# Designing a minibinder for an Actinomycetes ATPase

The target is an ATPase from Actinomycetes, possibly a single domain of it.

Target sequence: MSTTKRYVVTRRIHAAPQDVFRVLADPARHKDTEPGDWVRDAIDPQPITDTGQIFAINMFLEQAGGHYVMHNRVTEYDEDRTIAWEPGLLDDAGNHSPGGWFWRYDLQPDGDATAVTLTYDWTDTPQSFADQIGGMPPFPEQFIAESLATLDRAVR

Starting binder: SNRSEAIKALLKEVKKILTPEQAKAVVEAARRLLKRRPTKNDLARFLLEVIKQATDEQENEVFAFIKREAANGGPAALFPPVVYMFLFK

The two are predicted to dock like this:
């Protein structure tokens, strides 16, 4: 029986749910929602409006040999409430092969603010890959909290 | 290209590690990818195909080879960074 592997962090962000969601649903804004410079400009970005959409993000990690492109497939879309995607590989025929992890944002109204819960789940990421980098994820739960703090600054 | 040589080097070693039956899909994948200049994503897809066919013990042998290549500057030294692509946003 597989053990679920995830970080789940909540932050109260002083913005309305629709304002938070608008940033998350806009791949052109994703570079502003993560600390550091690992998430860069989106490629030919279009607003996310439904499940099944694929959006491409320029990424930079020295450990990955520098620049690469990540193709994210939207798996959950409930306007102003939930958005999720699974990063993966896109082949020449347009088939998406996910890597086994996903990002999920859940938004709960909280007065003038929003309780935003970010889930990073790697349950289905191959263990052999995790072992090669010394375990998964290669960052602590604090990184997820910093991601939410960065989102907070991006929505204001 | 360097990426073509990386795929060829990994394929050669993997054929020693996998059974002929396991290797069928890997050989076919390499053939398709080598018809053009492989991208970094093509390296990732090829490594995934190898891992899909392998047992846990065979996976350990594959990664041991890749680590030796990185240490020695061999053609398959391009594969260790590819693993990091699967673990981030």

Every structure here, and every gain, loss or tie in binding, is a computed estimate rather than a measurement.

## Candidate 1: Phe88Tyr

After Phe88Tyr, the binder is predicted to roughly match the current lead, the starting design, in affinity. Near the binder's C-terminus, Phe88 packs against the target's Trp38, Leu61 and Pro138. Tyrosine keeps these contacts and adds Phe139, but its hydroxyl shows no hydrogen bond. The swap is not kept.

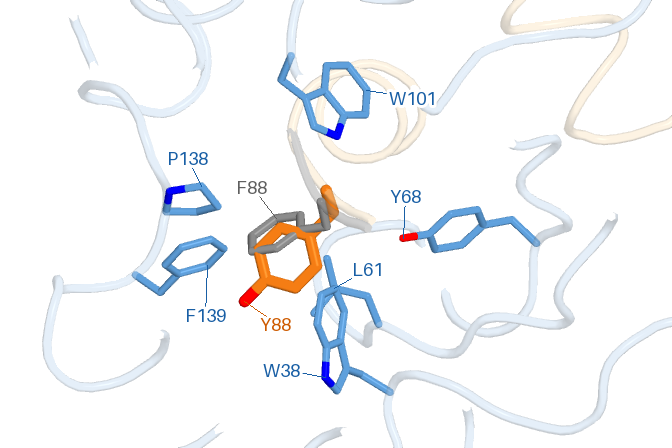
Phe88Tyr with target Trp38, Leu61, Pro138 and Phe139; close-ups show the old side chain in gray, the new in orange and target residues in blue. These views use one predicted model apiece and draw its polar contacts as dashes; only those that persist from model to model count as bonds in the text.

## Candidate 2: Ile51Met, Glu59Gln, Phe88Tyr

Carrying Ile51Met, Glu59Gln and Phe88Tyr, the binder is about unchanged in predicted binding. In helix 3, Met51 loses isoleucine's contact with target Phe129. In helix 4, Gln59 hydrogen-bonds to target Ser128 as glutamate did, so the charge seems dispensable. Tyr88 packs as in candidate 1, without the backbone hydrogen bond to target Trp101. The lead stands.

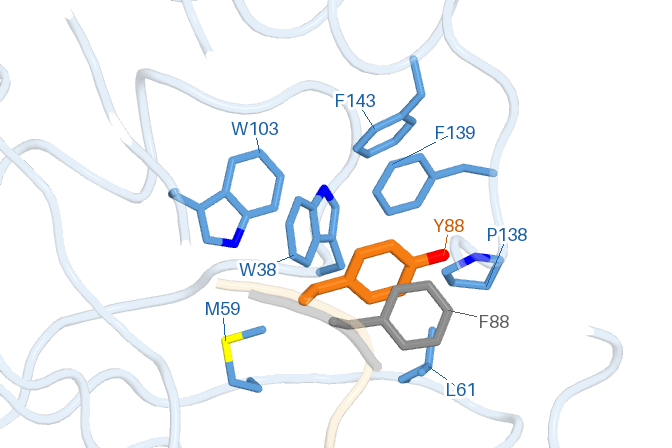
Phe88Tyr with target Trp38, Leu61, Pro138 and Phe139.

## Candidate 3: Leu87Met, Phe88Tyr, Lys89Ala

For the Leu87Met, Phe88Tyr, Lys89Ala variant, computed affinity holds steady. Met87, in helix 5, extends leucine's packing to target Thr125, Phe129 and Pro138. The backbone of Tyr88 bonds to target Tyr68 instead of Trp101. Ala89 gives up lysine's salt bridge to target Glu34 and its aromatic neighbors, packing on Met70 and Pro87 and bonding through its backbone to Trp103. Gains and losses may cancel, and nothing is carried forward.

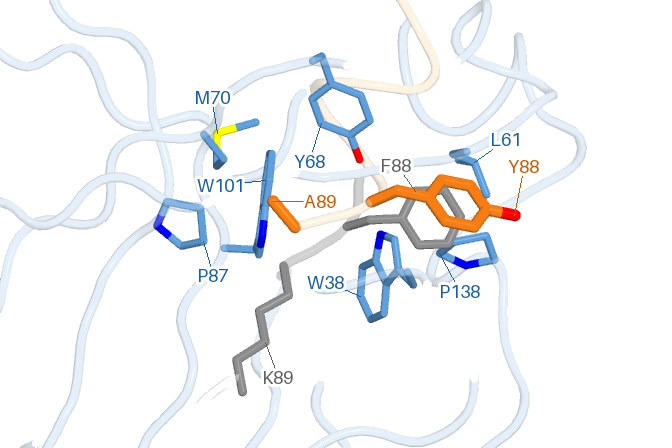
Lys89Ala and Phe88Tyr with target Trp38, Tyr68, Met70 and Pro87.

## Candidate 4: Arg45Pro, Tyr84Val

Consider Arg45Pro with Tyr84Val. Predicted affinity falls far below the current lead's, and the binder has no reliable placement on the target. Arg45 had packed on target Leu89 and Asp91 and bonded to the backbone of Leu90. Proline cannot make that bond and tends to break helices. Valine probably lacks the reach of Tyr84, which spanned target Gln63, Ala64 and Ile133. Either swap could be responsible, and both are dropped.

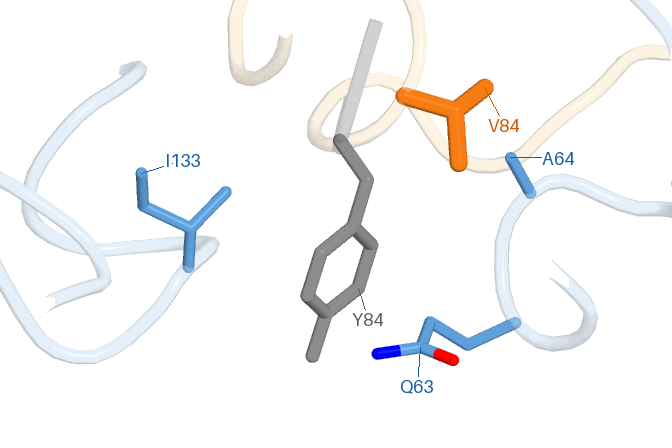
Tyr84Val with target Gln63, Ala64 and Ile133.

## Candidate 5: Asn41Gln, Lys67Ile, Tyr84Asp

According to the prediction, Asn41Gln, Lys67Ile and Tyr84Asp make the binder much worse at holding the target, again leaving its placement uncertain. Asn41 had only grazed the target, while Lys67 made a hydrogen bond to target Gln132 that isoleucine cannot. Asp84 puts a charge where a ring lay against target Ala64 and Ile133. Losing Tyr84 is common to this candidate and the previous one, which suggests that it matters without proving it. The lead stands.

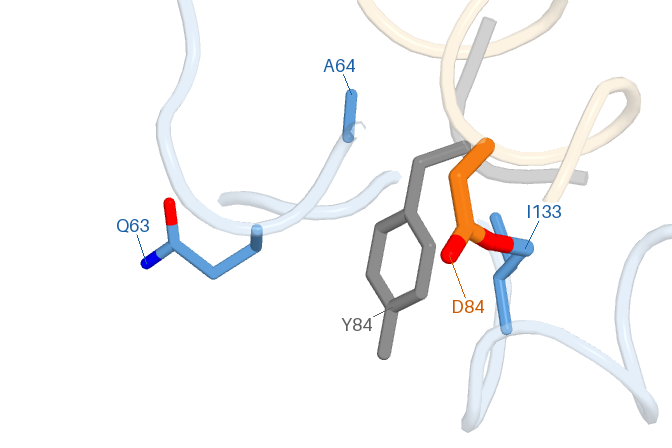
Tyr84Asp with target Gln63, Ala64 and Ile133.

## Candidate 6: Ala44Leu

If you make Ala44Leu, predicted binding stays put. The larger side chain in helix 3 keeps alanine's contact with target Leu89 and reaches Phe129. Meanwhile, binder Phe86 leaves Leu89 and picks up Thr125 and Pro126. The added bulk seems to redistribute packing, and alanine stays.

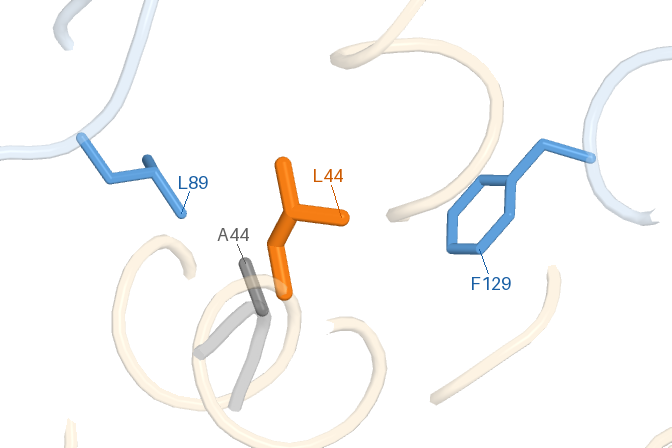
Ala44Leu with target Leu89 and Phe129.

## Candidate 7: Lys67Ala, Lys89Val

After Lys67Ala and Lys89Val, the binder is expected to be on a par with the current lead. Ala67 loses the hydrogen bond to target Gln132, and Val89 trades lysine's contacts, salt bridge included, for packing on target Met59. Neither lysine appears essential, perhaps because exposed polar interactions gain little over bonding to water. Neither swap is kept.

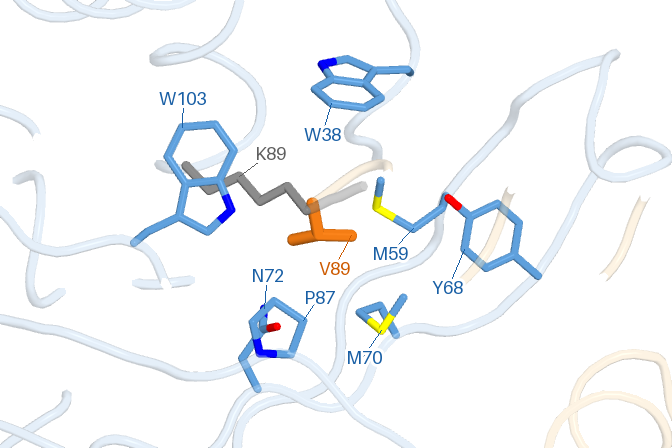
Lys89Val with target Trp38, Met59 and Trp103.

## Candidate 8: Lys40Leu, Phe88Tyr, Lys89Ala

Carrying Lys40Leu, Phe88Tyr and Lys89Ala, the binder is improved in predicted binding. In helix 3, Lys40 had bonded to the backbone of target Ala64 and His67. Leucine instead lies against Ala64, Gly65, Gly66 and Tyr68, where the glycines leave room for close packing.

Tyr88 and Ala89 sit much as in candidate 3, with the tyrosine also reaching target Phe139 and Phe143. Elsewhere, binder Arg32 gains a salt bridge to target Asp92. The tie in candidate 3 points toward Leu40 as the useful swap, though it is not isolated here. All three enter the new lead.

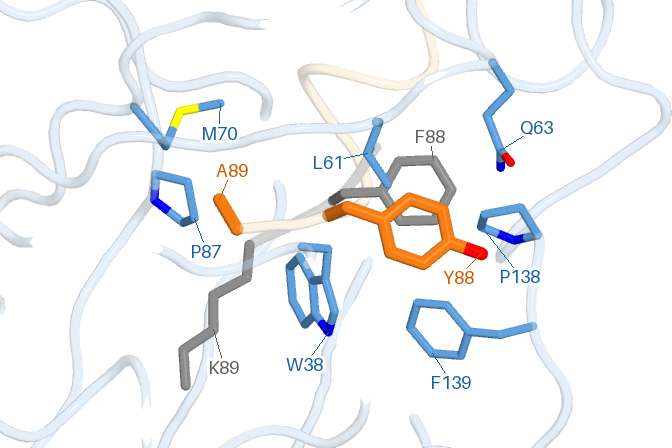
Phe88Tyr and Lys89Ala with target Trp38, Met70, Pro87 and Phe139.

## Candidate 9: Leu40Ser

For the Leu40Ser variant, modelled affinity declines. Serine gives up leucine's packing along the target's Ala64 to Tyr68 stretch and only brushes His67. This single swap supports the idea that the position needs a sizeable nonpolar side chain. Leu40 stays.

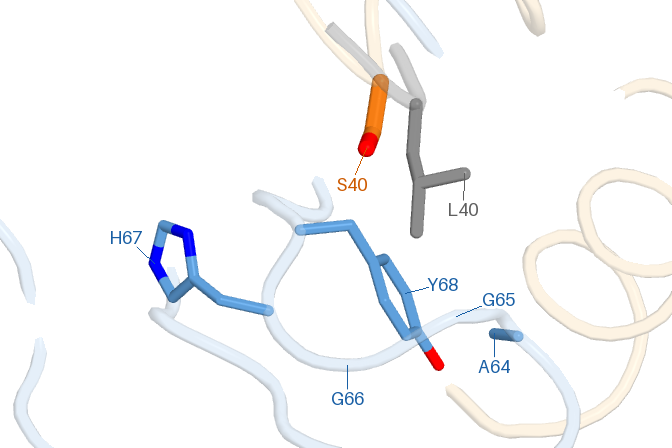
Leu40Ser with target Ala64, Gly65, Gly66, His67 and Tyr68.

## Candidate 10: Ala29Leu, Met85Ile

Consider Ala29Leu with Met85Ile. Relative to the current lead, predicted affinity is raised. Position 29, in helix 2, makes no lasting target contact with either residue, and Ile85, in helix 5, packs on target Tyr68 as methionine did. Binder Ala89 gains target Trp101, while binder Leu87 loses Pro138. These contacts do not explain the gain. Both swaps are carried forward.

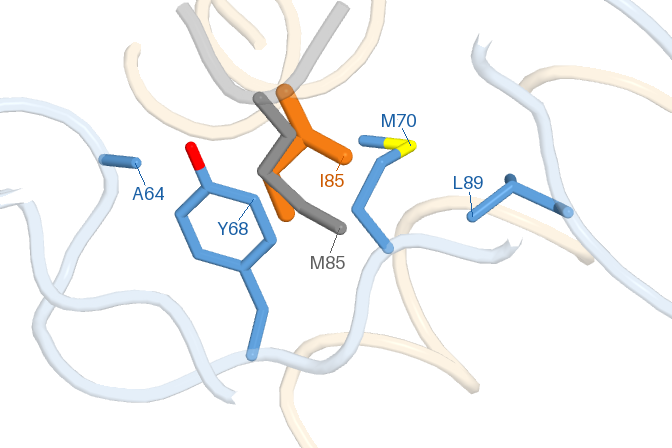
Met85Ile with target Ala64, Tyr68, Met70 and Leu89.

## Candidate 11: Leu48Phe, Pro81Ile

According to the prediction, Leu48Phe and Pro81Ile make the binder worse at holding the target. Phe48 adds target Leu89 to leucine's contact with Phe129, and Ile81 touches target Ala64 as proline did. However, binder Tyr84 loses Gln63 and Ala64, and binder Phe86 loses Phe129. Despite new contacts elsewhere, the larger residues may push helix 5 out of its preferred fit. Both are dropped.

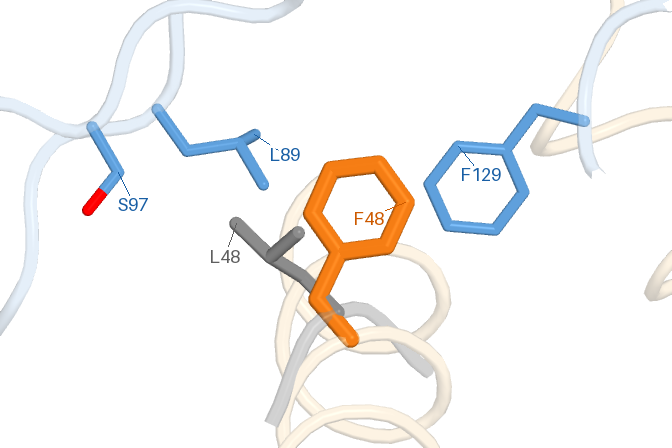
Leu48Phe with target Leu89, Ser97 and Phe129.

## Candidate 12: Leu87Phe

If you make Leu87Phe, predicted binding goes up. The backbone hydrogen bond to target Tyr120 remains, as does packing on Thr125, Phe129 and Ile133. The ring leaves Met136 and reaches Ala130, Pro137 and Pro138. A broad, rigid side chain plausibly fills this largely nonpolar pocket better than leucine or the flexible methionine of candidate 3. Phe87 joins the lead.

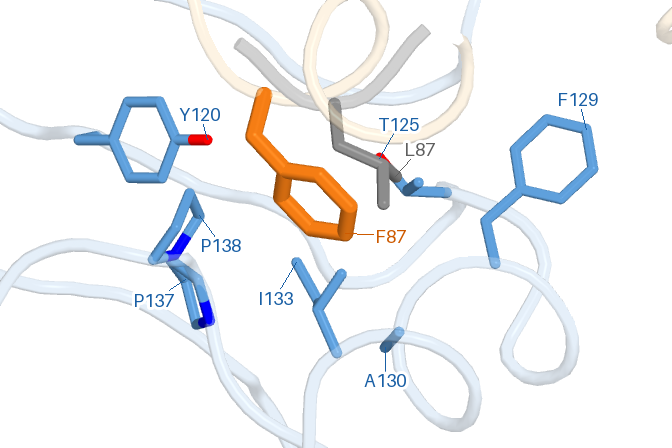
Leu87Phe with target Tyr120, Phe129, Ala130, Ile133, Pro137 and Pro138.

## Candidate 13: Lys67His, Tyr88Ser

After Lys67His and Tyr88Ser, the binder is predicted to gain affinity over the current lead. His67 hydrogen-bonds to target Gln132, which lysine was by now hardly touching. Ser88 gives up the ring's packing on target Trp38, Leu61, Pro138 and Phe139. It sits instead against Tyr68 and Met70, hydrogen-bonding to Tyr68 while its backbone bonds to Trp101 and Trp103. A small polar residue may let the tail settle where it can make these bonds. The swaps share the credit, and both are kept.

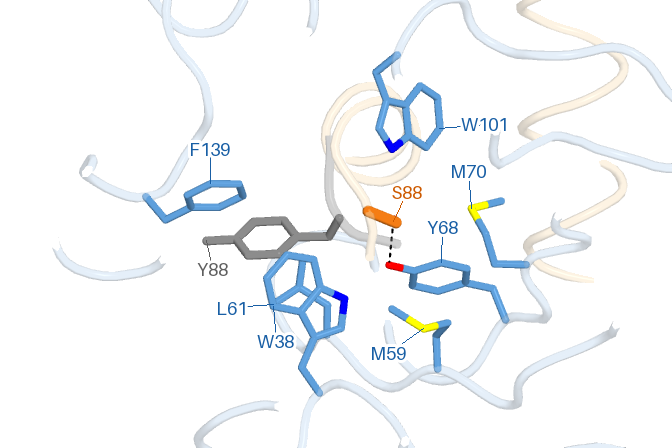
Tyr88Ser with target Trp38, Tyr68, Met70 and Trp101.

## Candidate 14: Phe87Ile, Ser88Ile

Carrying Phe87Ile and Ser88Ile, the binder is severely impaired in predicted binding. Ile87 no longer reaches target Trp122, Thr125, Ala130 or Pro137. Ile88 returns to the target's Trp38 and Leu61 patch, losing serine's side-chain bond to Tyr68 and the backbone bonds to Trp101 and Trp103. Pocket filling and tail anchoring both appear to suffer, and the lead stands.

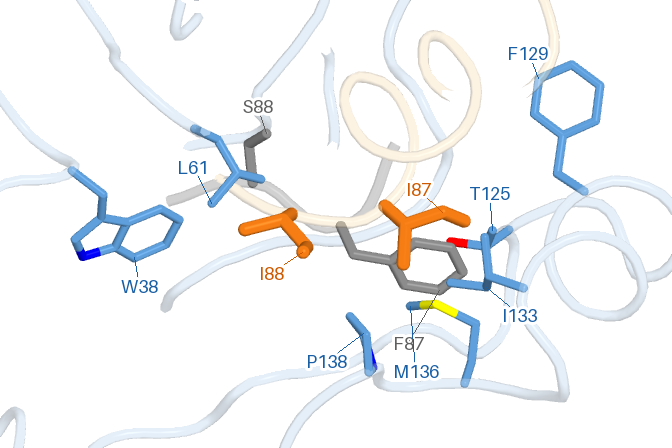
Phe87Ile and Ser88Ile with target Trp38, Leu61, Thr125, Phe129 and Ile133.

## Candidate 15: Leu47Glu, Ala89Asp

For the Leu47Glu, Ala89Asp variant, computed affinity declines sharply. Glu47, in helix 3, loses leucine's packing on target Phe129. Where alanine packed on target Met59 and Trp103, Asp89 makes hydrogen bonds, including to His30 and Asn72, but lies close to the like-charged Glu34. Repulsion and lost nonpolar packing probably outweigh the new bonds. Neither swap is kept.

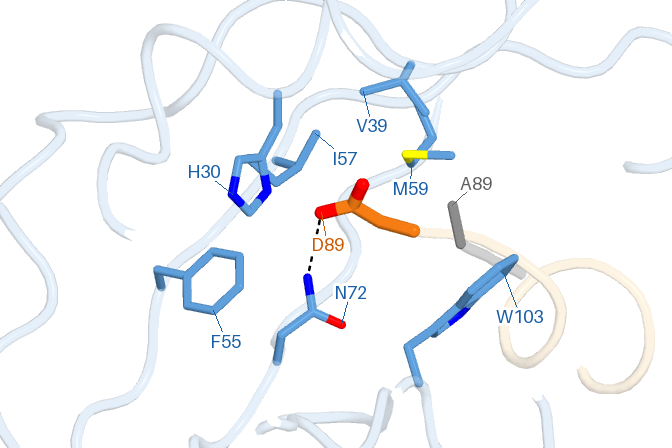
Ala89Asp with target His30, Met59, Asn72 and Trp103.

## Candidate 16: Asn41Val, Ile85Val, Ser88Ile

Consider Asn41Val, Ile85Val and Ser88Ile together. Predicted affinity is greatly lowered, and no dependable bound arrangement emerges. Valine cannot make the hydrogen bond from Asn41 to the backbone of target Val69, and Val85 offers less surface to target Tyr68 and Met70. Ile88 again removes the serine hydroxyl. It recurs from candidate 14 but is never tested alone. All three are dropped.

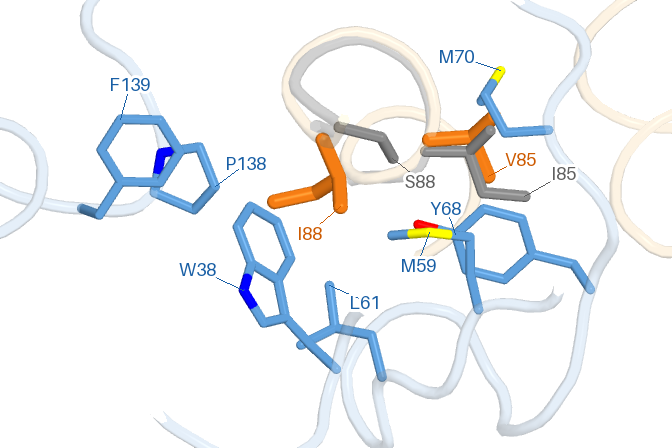
Ser88Ile and Ile85Val with target Trp38, Leu61, Tyr68 and Met70.

## The resulting design

Candidate 13 is the best overall, with a confidently modelled interface and far better predicted binding than the start. It carries Ala29Leu, Lys40Leu, Lys67His, Met85Ile, Leu87Phe, Phe88Ser and Lys89Ala.

Final binder: SNRSEAIKALLKEVKKILTPEQAKAVVELARRLLKRRPTLNDLARFLLEVIKQATDEQENEVFAFIHREAANGGPAALFPPVVYIFFSA

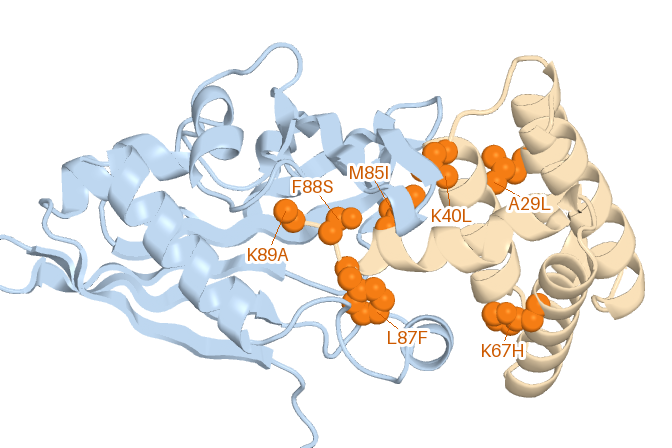
The final complex, with the target in pale blue, the binder in pale orange and side chains that differ from the start as orange spheres.

## What this target wants

The predictions favor a nonpolar core around target Phe129, formed by binder Leu47, Leu48, Ile51, Phe63, Val83, Phe86 and Phe87. Single swaps give the clearest support for an aromatic ring at binder position 87, in the pocket by target Ile133 and Pro138, and for leucine at 40, against the target's glycines and Tyr68. Binder Tyr84 and Ile85 extend the packing, though the evidence for them comes from combined swaps.

In the tail, the favored design has a small hydrogen-bonding serine at 88 and a small nonpolar alanine at 89. Around the edge, it pairs binder Asn41 with the backbone of target Val69, His67 with Gln132, Glu59 with Ser128, and arginines 32, 36 and 45 with Asp92.

The predictions disfavor serine at binder position 40. Less certainly, since these swaps came in groups, they argue against removing the rings at 84 or 87, isoleucine at 88, proline at 45, extra bulk at 48 and 81, and acidic residues facing target Phe129 or Glu34.